# Reading a nanobody interface, one edit at a time

The target is a DUF3168 domain-containing protein from Bacillaceae, and the sequence shown may be only one domain of it.

Target sequence: MTKLYDAQQAVFRCLKADNELRNSVTGVYDYVPDSTEFPYIVLGRVYSTPAPKTKTSEGETIEVTLDVWSTYKGKKETSDIVNLIKSALLSEEFEIDEADVIDQEIKSIEILEEDNELFHGTVVFEIILDME

The binder is a nanobody, a single antibody domain that usually grips its target with three loops: CDR1, CDR2 and CDR3.

Starting binder sequence: EVQLVESGGGLVQAGGSLRLSCAASGSIEDSYGMRWYRQAPGKQRELVASIYYGGPRHYVDSVKGRFTISRDNAENTLYLQMNSLKPEDTAVYYCWDRQVGGGVTDYWGQGTQVTVSS

The two are predicted to dock like this:
Amino acid sequence: MTKLYDAQQAVFRCLKADNELRNSVTGVYDYVPDSTEFPYIVLGRVYSTPAPKTKTSEGETIEVTLDVWSTYKGKKETSDIVNLIKSALLSEEFEIDEADVIDQEIKSIEILEEDNELFHGTVVFEIILDME
Amino acid sequence: EVQLVESGGGLVQAGGSLRLSCAASGSIEDSYGMRWYRQAPGKQRELVASIYYGGPRHYVDSVKGRFTISRDNAENTLYLQMNSLKPEDTAVYYCWDRQVGGGVTDYWGQGTQVTVSS
């Protein structure tokens, strides 16, 4: 049984509860309504693979992608929000029902200017689980 | 691999509407984003609209409020609804897709002509 949704929801709740993020974005979404105002965070791709060195045969590596969208001219707003996401995730001790959290880390951060001065920040967060 | 084929272009009078389609031969599930570009005779190709997976739709100022980009993942098709057309919108319209999986690859369609008469 995969804990993909449980992990996704734990990350989502962590970000929604963070006071600094609340002051910095219009919202944190797993589905973005039309006409949502910038800047915002959305849960992107969530991906699960078997974890190769757990004490059970059902360990999982879960990657959660968090996307920041901003129209602020330049990378500063996107960078500030990405740093707030990093801080919130790394300070959280995640608890996933019927699983041990073996490790959690930020795998990558990227900030790109897309077209027409639209800025896109991406944080890839990884949780490694051993099933109870 | 993805192949992109545009359709829906044609001749229309100013103030009219057209809907462009871009059919993809493969899955667009791993698409980072899709765009419409256009190129008028003697001019450089320019961005018209973008749609990003899980992200916003974005438009160049000259078409904002008149054009709508959308996509249907089940049909592997990108759309551009073009309303309140102006002669300045006359161009060849191109579909573009960026795939990210094992590297970044950009795919282009062959283009469809849109002609807006006054």

Residues are counted straight along each chain, not by an antibody numbering scheme. In the starting design, CDR1 includes Tyr32 and Gly33. CDR2 runs through Tyr52 and Tyr53, then a compact stretch of Gly54, Gly55 and Pro56, then Arg57 and His58. How this design sits on the target is unclear: the modelling gives no placement worth trusting, so its contacts cannot be listed. Structures and binding effects alike are computed here, not measured, and may be mistaken.

Each trial changes the incumbent, the best design so far, and is compared with it.

1. What does an aromatic ring do in place of a polar one near the end of CDR2? The edit is His58Phe, made on the starting design, where the contacts of His58 are unknown. The calculation calls it neutral, and the incumbent stays. Phe58 has no reliable placement either, so the contacts offer no explanation.

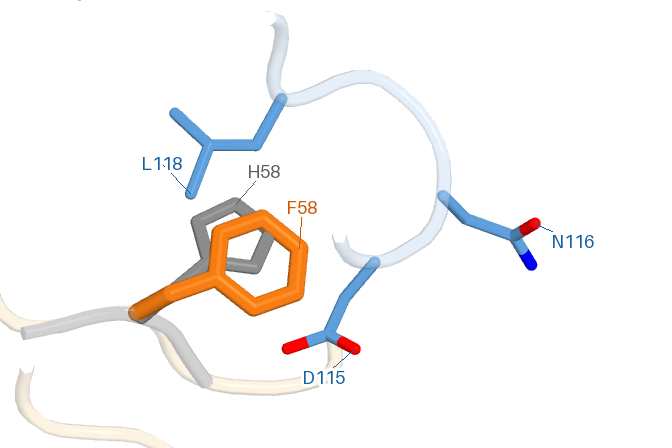
His58Phe, with the old side chain in gray, the new one in orange and target residues Asp115, Asn116 and Leu118 in blue. In every panel, a dashed line is a polar contact in that particular model; the text counts only contacts that most of the models share.

2. Can CDR2 take three changes at once: Ser50Thr, Gly55Arg and Arg57Leu? Together they add a methyl group at 50, put a long charged chain where there was none at 55, and remove a charge at 57. What the old residues touch is not known. The set is predicted to be deleterious and is dropped. No trustworthy pose emerges, and the trial cannot say which edit does the harm.

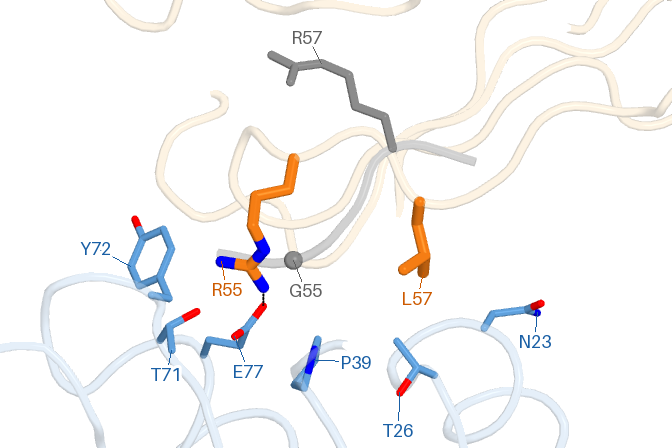
Gly55Arg and Arg57Leu, with the old binder laid onto the new pose, near target residues Asn23, Thr26, Pro39, Thr71, Tyr72 and Glu77.

3. What if CDR1 loses a ring while CDR2 gains bulk? The edits are Tyr32Gly, Gly54Arg and Pro56Ile, again with no dependable contacts for the old residues. Predicted binding is reduced, so the incumbent remains the starting design. The new residues cannot be placed with confidence. Losing the Tyr32 ring may matter, but the three effects are tangled together.

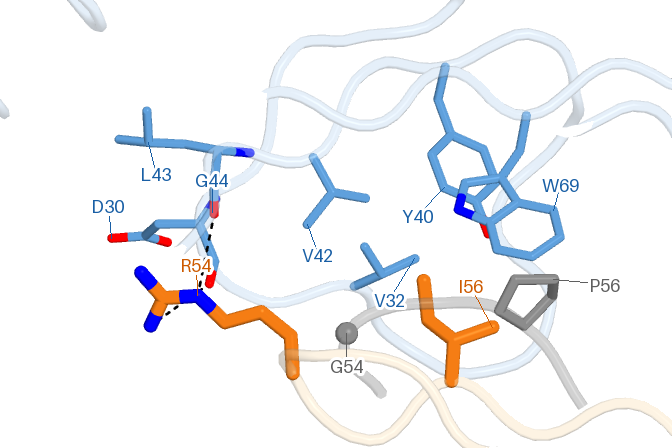
Pro56Ile and Gly54Arg near target residues Asp30, Val32, Tyr40, Val42, Leu43, Gly44 and Trp69.

4. Would one large aromatic side chain serve better than a compact proline in CDR2? Pro56Trp tests this alone, from a Pro56 whose contacts are still unknown. The calculation disfavors it, and the edit is not kept. Trp56 has no convincing pose; its size may be hard to fit here, though no contact confirms that.

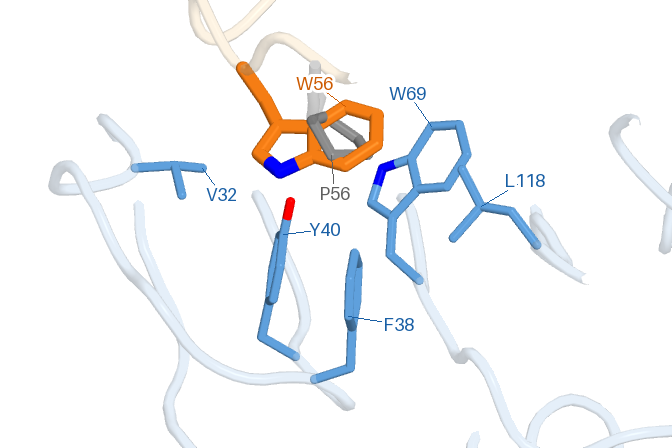
Pro56Trp near target residues Val32, Phe38, Tyr40, Trp69 and Leu118.

5. Does Tyr52, early in CDR2, need its ring, or will a polar chain do? Tyr52Gln is the only edit, and the contacts of Tyr52 cannot yet be read. Predicted binding falls, and the incumbent is unchanged. Gln52 has no clear placement. Glutamine lacks the aromatic surface of tyrosine, which is a plausible cause of the loss.

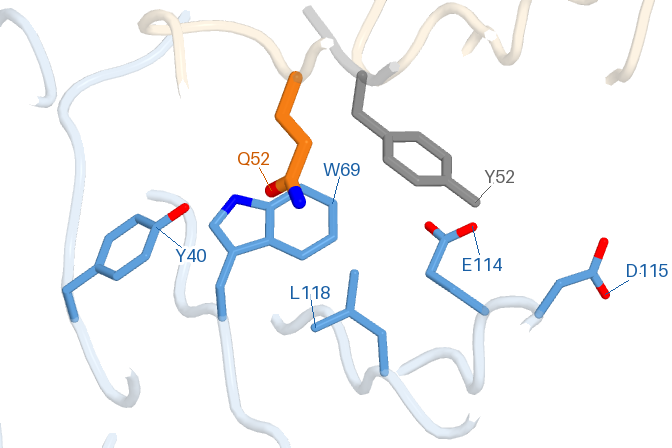
Tyr52Gln near target residues Tyr40, Trp69, Glu114, Asp115 and Leu118.

6. What can a long, positively charged side chain do in the middle of CDR2, where glycine has none? The edit is Gly54Lys, and the surroundings of Gly54 are uncertain beforehand. It is predicted to be beneficial, and the design carrying Lys54 becomes the incumbent. A readable pose now appears: the Lys54 side chain forms a salt bridge with the target's Asp30 and hydrogen bonds to the backbone of Asp30 and Leu43. Opposite charges probably account for much of the gain. Arginine, also positive, did not help at 54 in the third trial, but two other edits accompanied it there.

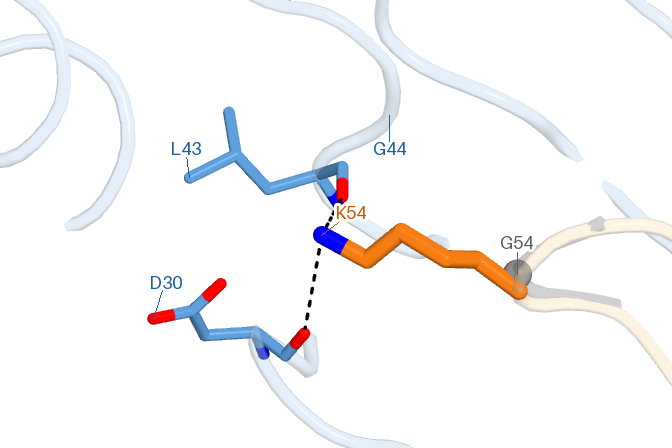
Gly54Lys near target residues Asp30, Leu43 and Gly44.

7. With Lys54 in place, can its neighbors be reshaped? The edits are Gly33Val in CDR1 and Gly55Ala and Pro56Val in CDR2. Before them, Gly33 has no lasting contact with the target, Gly55 only grazes Tyr40 and Trp69, and Pro56 rests against Phe38, Trp69 and Leu118. The calculation favors the set, and all three edits are carried forward. Ala55 now meets Tyr31, Val56 lies against Tyr40 and Trp69, and the backbone of Lys54 gains a hydrogen bond to the backbone of Val32. Val33 still has no steady contact. The small nonpolar side chains at 55 and 56 may suit these aromatic neighbors, but credit cannot be divided among the three.

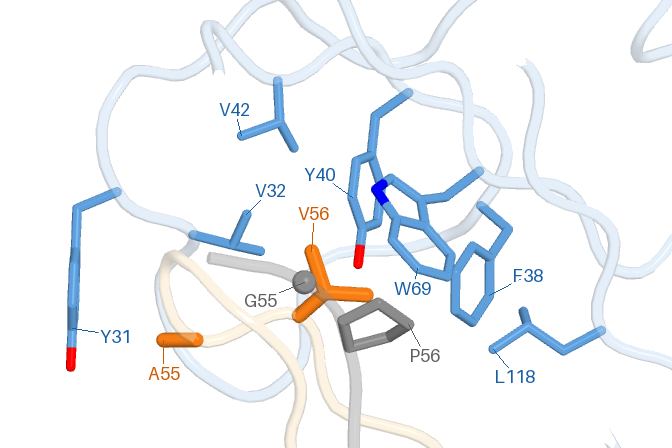
Pro56Val and Gly55Ala near target residues Tyr31, Val32, Phe38, Tyr40, Val42, Trp69 and Leu118.

8. Must residue 54 be charged, or is a polar side chain enough? Lys54Asn removes the positive charge. In the incumbent, Lys54 forms its salt bridge with Asp30, hydrogen bonds to the backbone of Asp30 and Val32, and lies against Val42. Predicted binding drops sharply, and Lys54 stays. No credible pose remains for Asn54. Asparagine is shorter and uncharged, so it cannot replace the salt bridge, the likeliest reason for the loss.

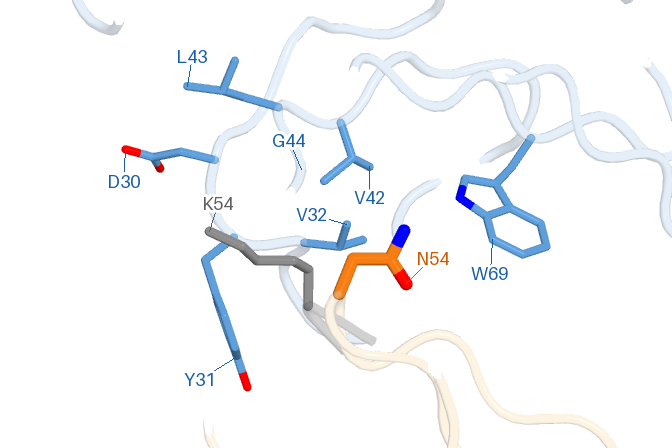
Lys54Asn near target residues Asp30, Tyr31, Val32, Val42, Leu43, Gly44 and Trp69.

9. Could flexible or smaller side chains replace three of the CDR2 contacts? The edits are Tyr52Met, Tyr53Ser and Lys54Met. Tyr52 covers Trp69, Glu114 and Leu118; Tyr53 sits against Gly44; Lys54 holds Asp30, Val32 and Val42 as before. The combination is strongly disfavored by the calculation and goes no further. The modelled placement is lost as well. Two rings and a charge disappear together, which fits the large loss without showing which matters most.

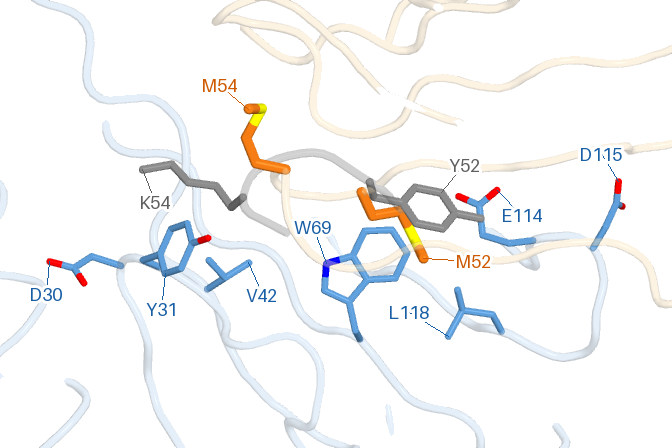
Tyr52Met and Lys54Met near target residues Asp30, Tyr31, Val42, Trp69, Glu114, Asp115 and Leu118.

10. Does His58Phe, neutral on the starting design, behave the same on this one? Here His58 rests on Leu118 alone. This time the edit is predicted to be beneficial, and Phe58 joins the incumbent. The new ring reaches Thr71 and Asn116 as well as Leu118. Phenylalanine is less polar than histidine and so probably suits Leu118 better. Why the edit was neutral earlier cannot be settled, since that design had no dependable pose.

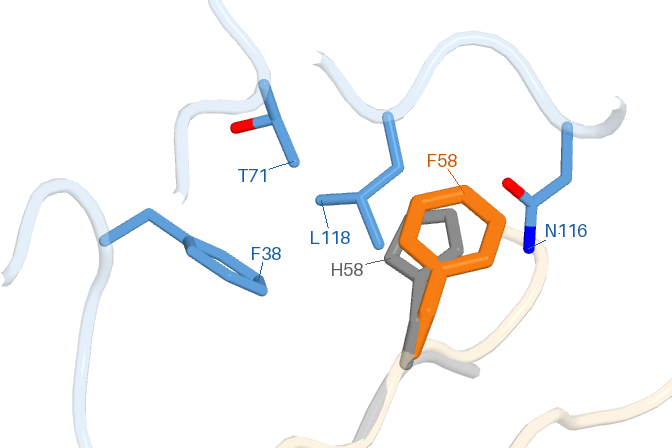
His58Phe near target residues Phe38, Thr71, Asn116 and Leu118.

11. Now that the surrounding loop has changed, is Lys54 still needed? Lys54Gly restores the original glycine. Lys54 currently has its salt bridge with Asp30, hydrogen bonds to the backbone of Asp30, Leu43 and Val32, and contact with Val42. Predicted binding is reduced, and the lysine is retained. Gly54 keeps only the backbone hydrogen bond to Val32. With no side chain, it cannot supply the charge that Asp30 appears to favor.

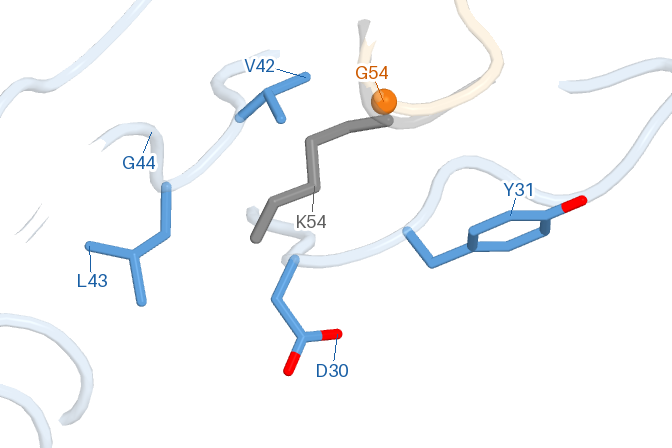
Lys54Gly near target residues Asp30, Tyr31, Val42, Leu43 and Gly44.

12. Can tyrosines take over from a lysine and a valine? The edits are Arg35Leu at the edge of CDR1, with Lys54Tyr and Val56Tyr in CDR2. Arg35 has only a faint contact with Asp115, Lys54 keeps the network just described, and Val56 lies against Tyr40 and Trp69. The outcome is a large predicted loss, and the incumbent stands. None of the new residues has a reliable position. Losing the charge at 54 is a likely contributor, though the other two edits may share the blame.

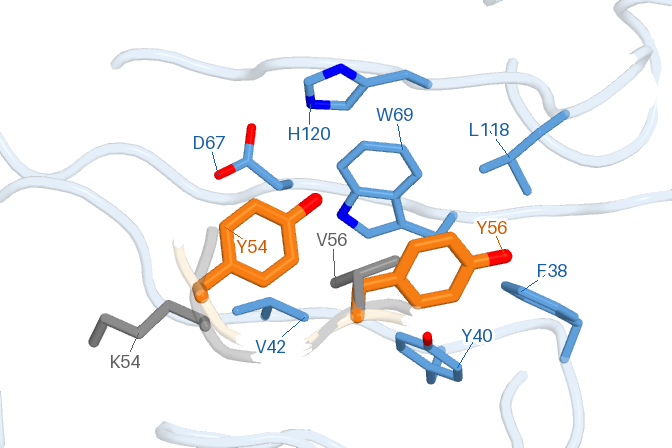
Lys54Tyr and Val56Tyr, with the variant laid onto the earlier design's pose, near target residues Phe38, Tyr40, Val42, Asp67, Trp69, Leu118 and His120.

13. What follows from trimming one side chain, enlarging another and removing a charge? The edits are Val56Ala and Tyr59Trp in CDR2 and Arg98Leu in CDR3. Val56 contacts Tyr40 and Trp69, Tyr59 just grazes Asp34, and Arg98 has no steady contact. The calculation marks the trio as severely deleterious, so nothing changes in the incumbent. Its pose cannot be trusted. Alanine offers less nonpolar surface than valine, but the loss cannot be pinned on that edit alone.

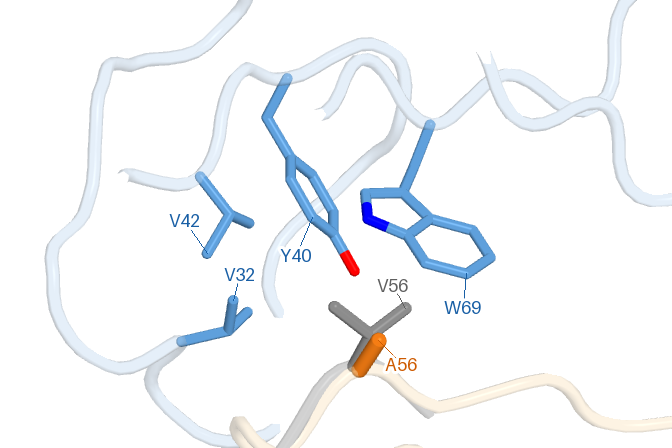
Val56Ala, with the variant laid onto the earlier design's pose, near target residues Val32, Tyr40, Val42 and Trp69.

14. Does Tyr52Gln fare differently now that Tyr52 has a visible role? Tyr52 covers Trp69, Glu114 and Leu118. By itself, the edit causes a large drop in predicted binding, and Tyr52 stays. Gln52 has no dependable placement. As before, the lost aromatic surface is the probable cause, now with Trp69 and Leu118 as the neighbors left without it.

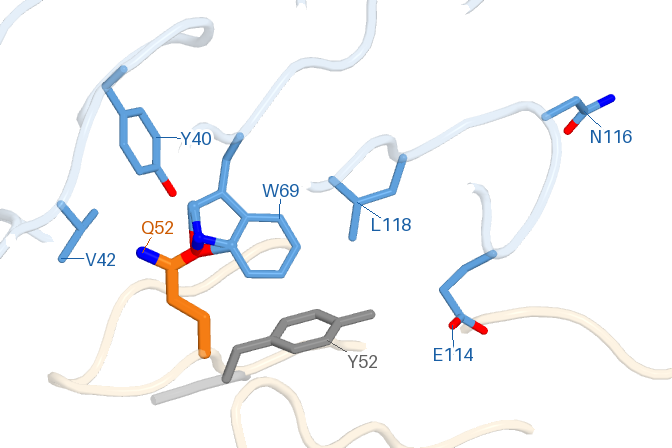
Tyr52Gln near target residues Tyr40, Val42, Trp69, Glu114, Asn116 and Leu118.

15. Is the methyl group at 55 needed, and can CDR3 be adjusted alongside it? The edits are Ala55Gly, Gln99Arg and Val100Ile. Ala55 meets Tyr31, while Gln99 and Val100 have no steady contact with the target. Predicted binding is essentially unchanged, and the incumbent is kept. Gly55 merely skims Tyr31 and Val32, and the new CDR3 residues still find no lasting partner. The contact made by Ala55 may therefore count for little, unless another edit offsets its loss.

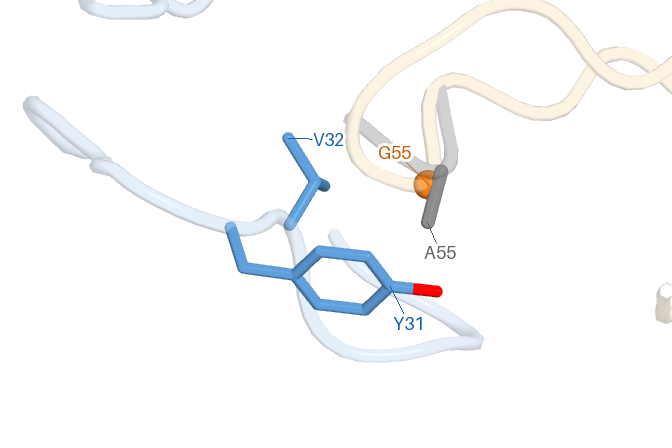
Ala55Gly near target residues Tyr31 and Val32.

The best design overall is therefore the one from the tenth trial, carrying Gly33Val, Gly54Lys, Gly55Ala, Pro56Val and His58Phe. It is predicted to be far better than the start, with moderate confidence in its interface.

Final binder sequence: EVQLVESGGGLVQAGGSLRLSCAASGSIEDSYVMRWYRQAPGKQRELVASIYYKAVRFYVDSVKGRFTISRDNAENTLYLQMNSLKPEDTAVYYCWDRQVGGGVTDYWGQGTQVTVSS

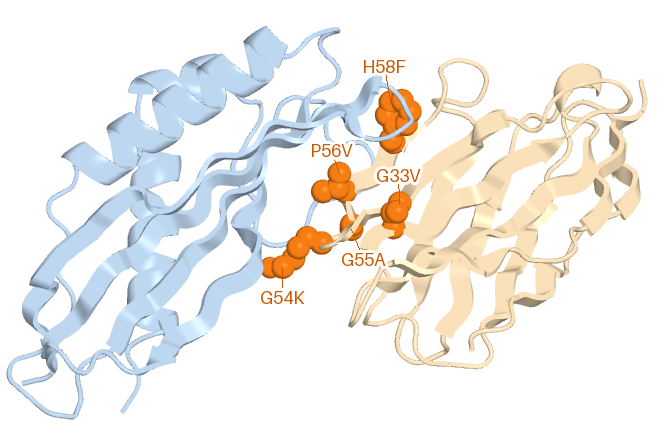
The whole final complex, with the target in pale blue, the binder in pale orange and the side chains that differ from the start as orange spheres.

What does this target want from a binder? The predictions favor an interface carried mainly by CDR2. Position 54 wants a long, positive side chain facing Asp30: glycine and asparagine each lose to lysine in single edits, while arginine was tried only in company. Position 52 wants tyrosine against Trp69 and Leu118, since glutamine alone is disfavored on two backgrounds. Position 58 favors phenylalanine near Leu118, at least once the pose is settled.

Other lessons are less certain. Position 56 seems to suit a mid-sized nonpolar side chain such as valine. Tryptophan alone does poorly on the starting design, and isoleucine, alanine and tyrosine fail only within groups. Position 55 appears to tolerate glycine or alanine; arginine there belongs to a losing set. Arg57 is worth keeping for its modelled salt bridge with Asp34, as is Tyr32 for its hydrogen bonds to Glu114 and His120, though neither has been tested alone. CDR3 makes no listed contact in the final model, so it offers little guidance. Above all, the predictions advise against giving up the charge at 54 or the ring at 52.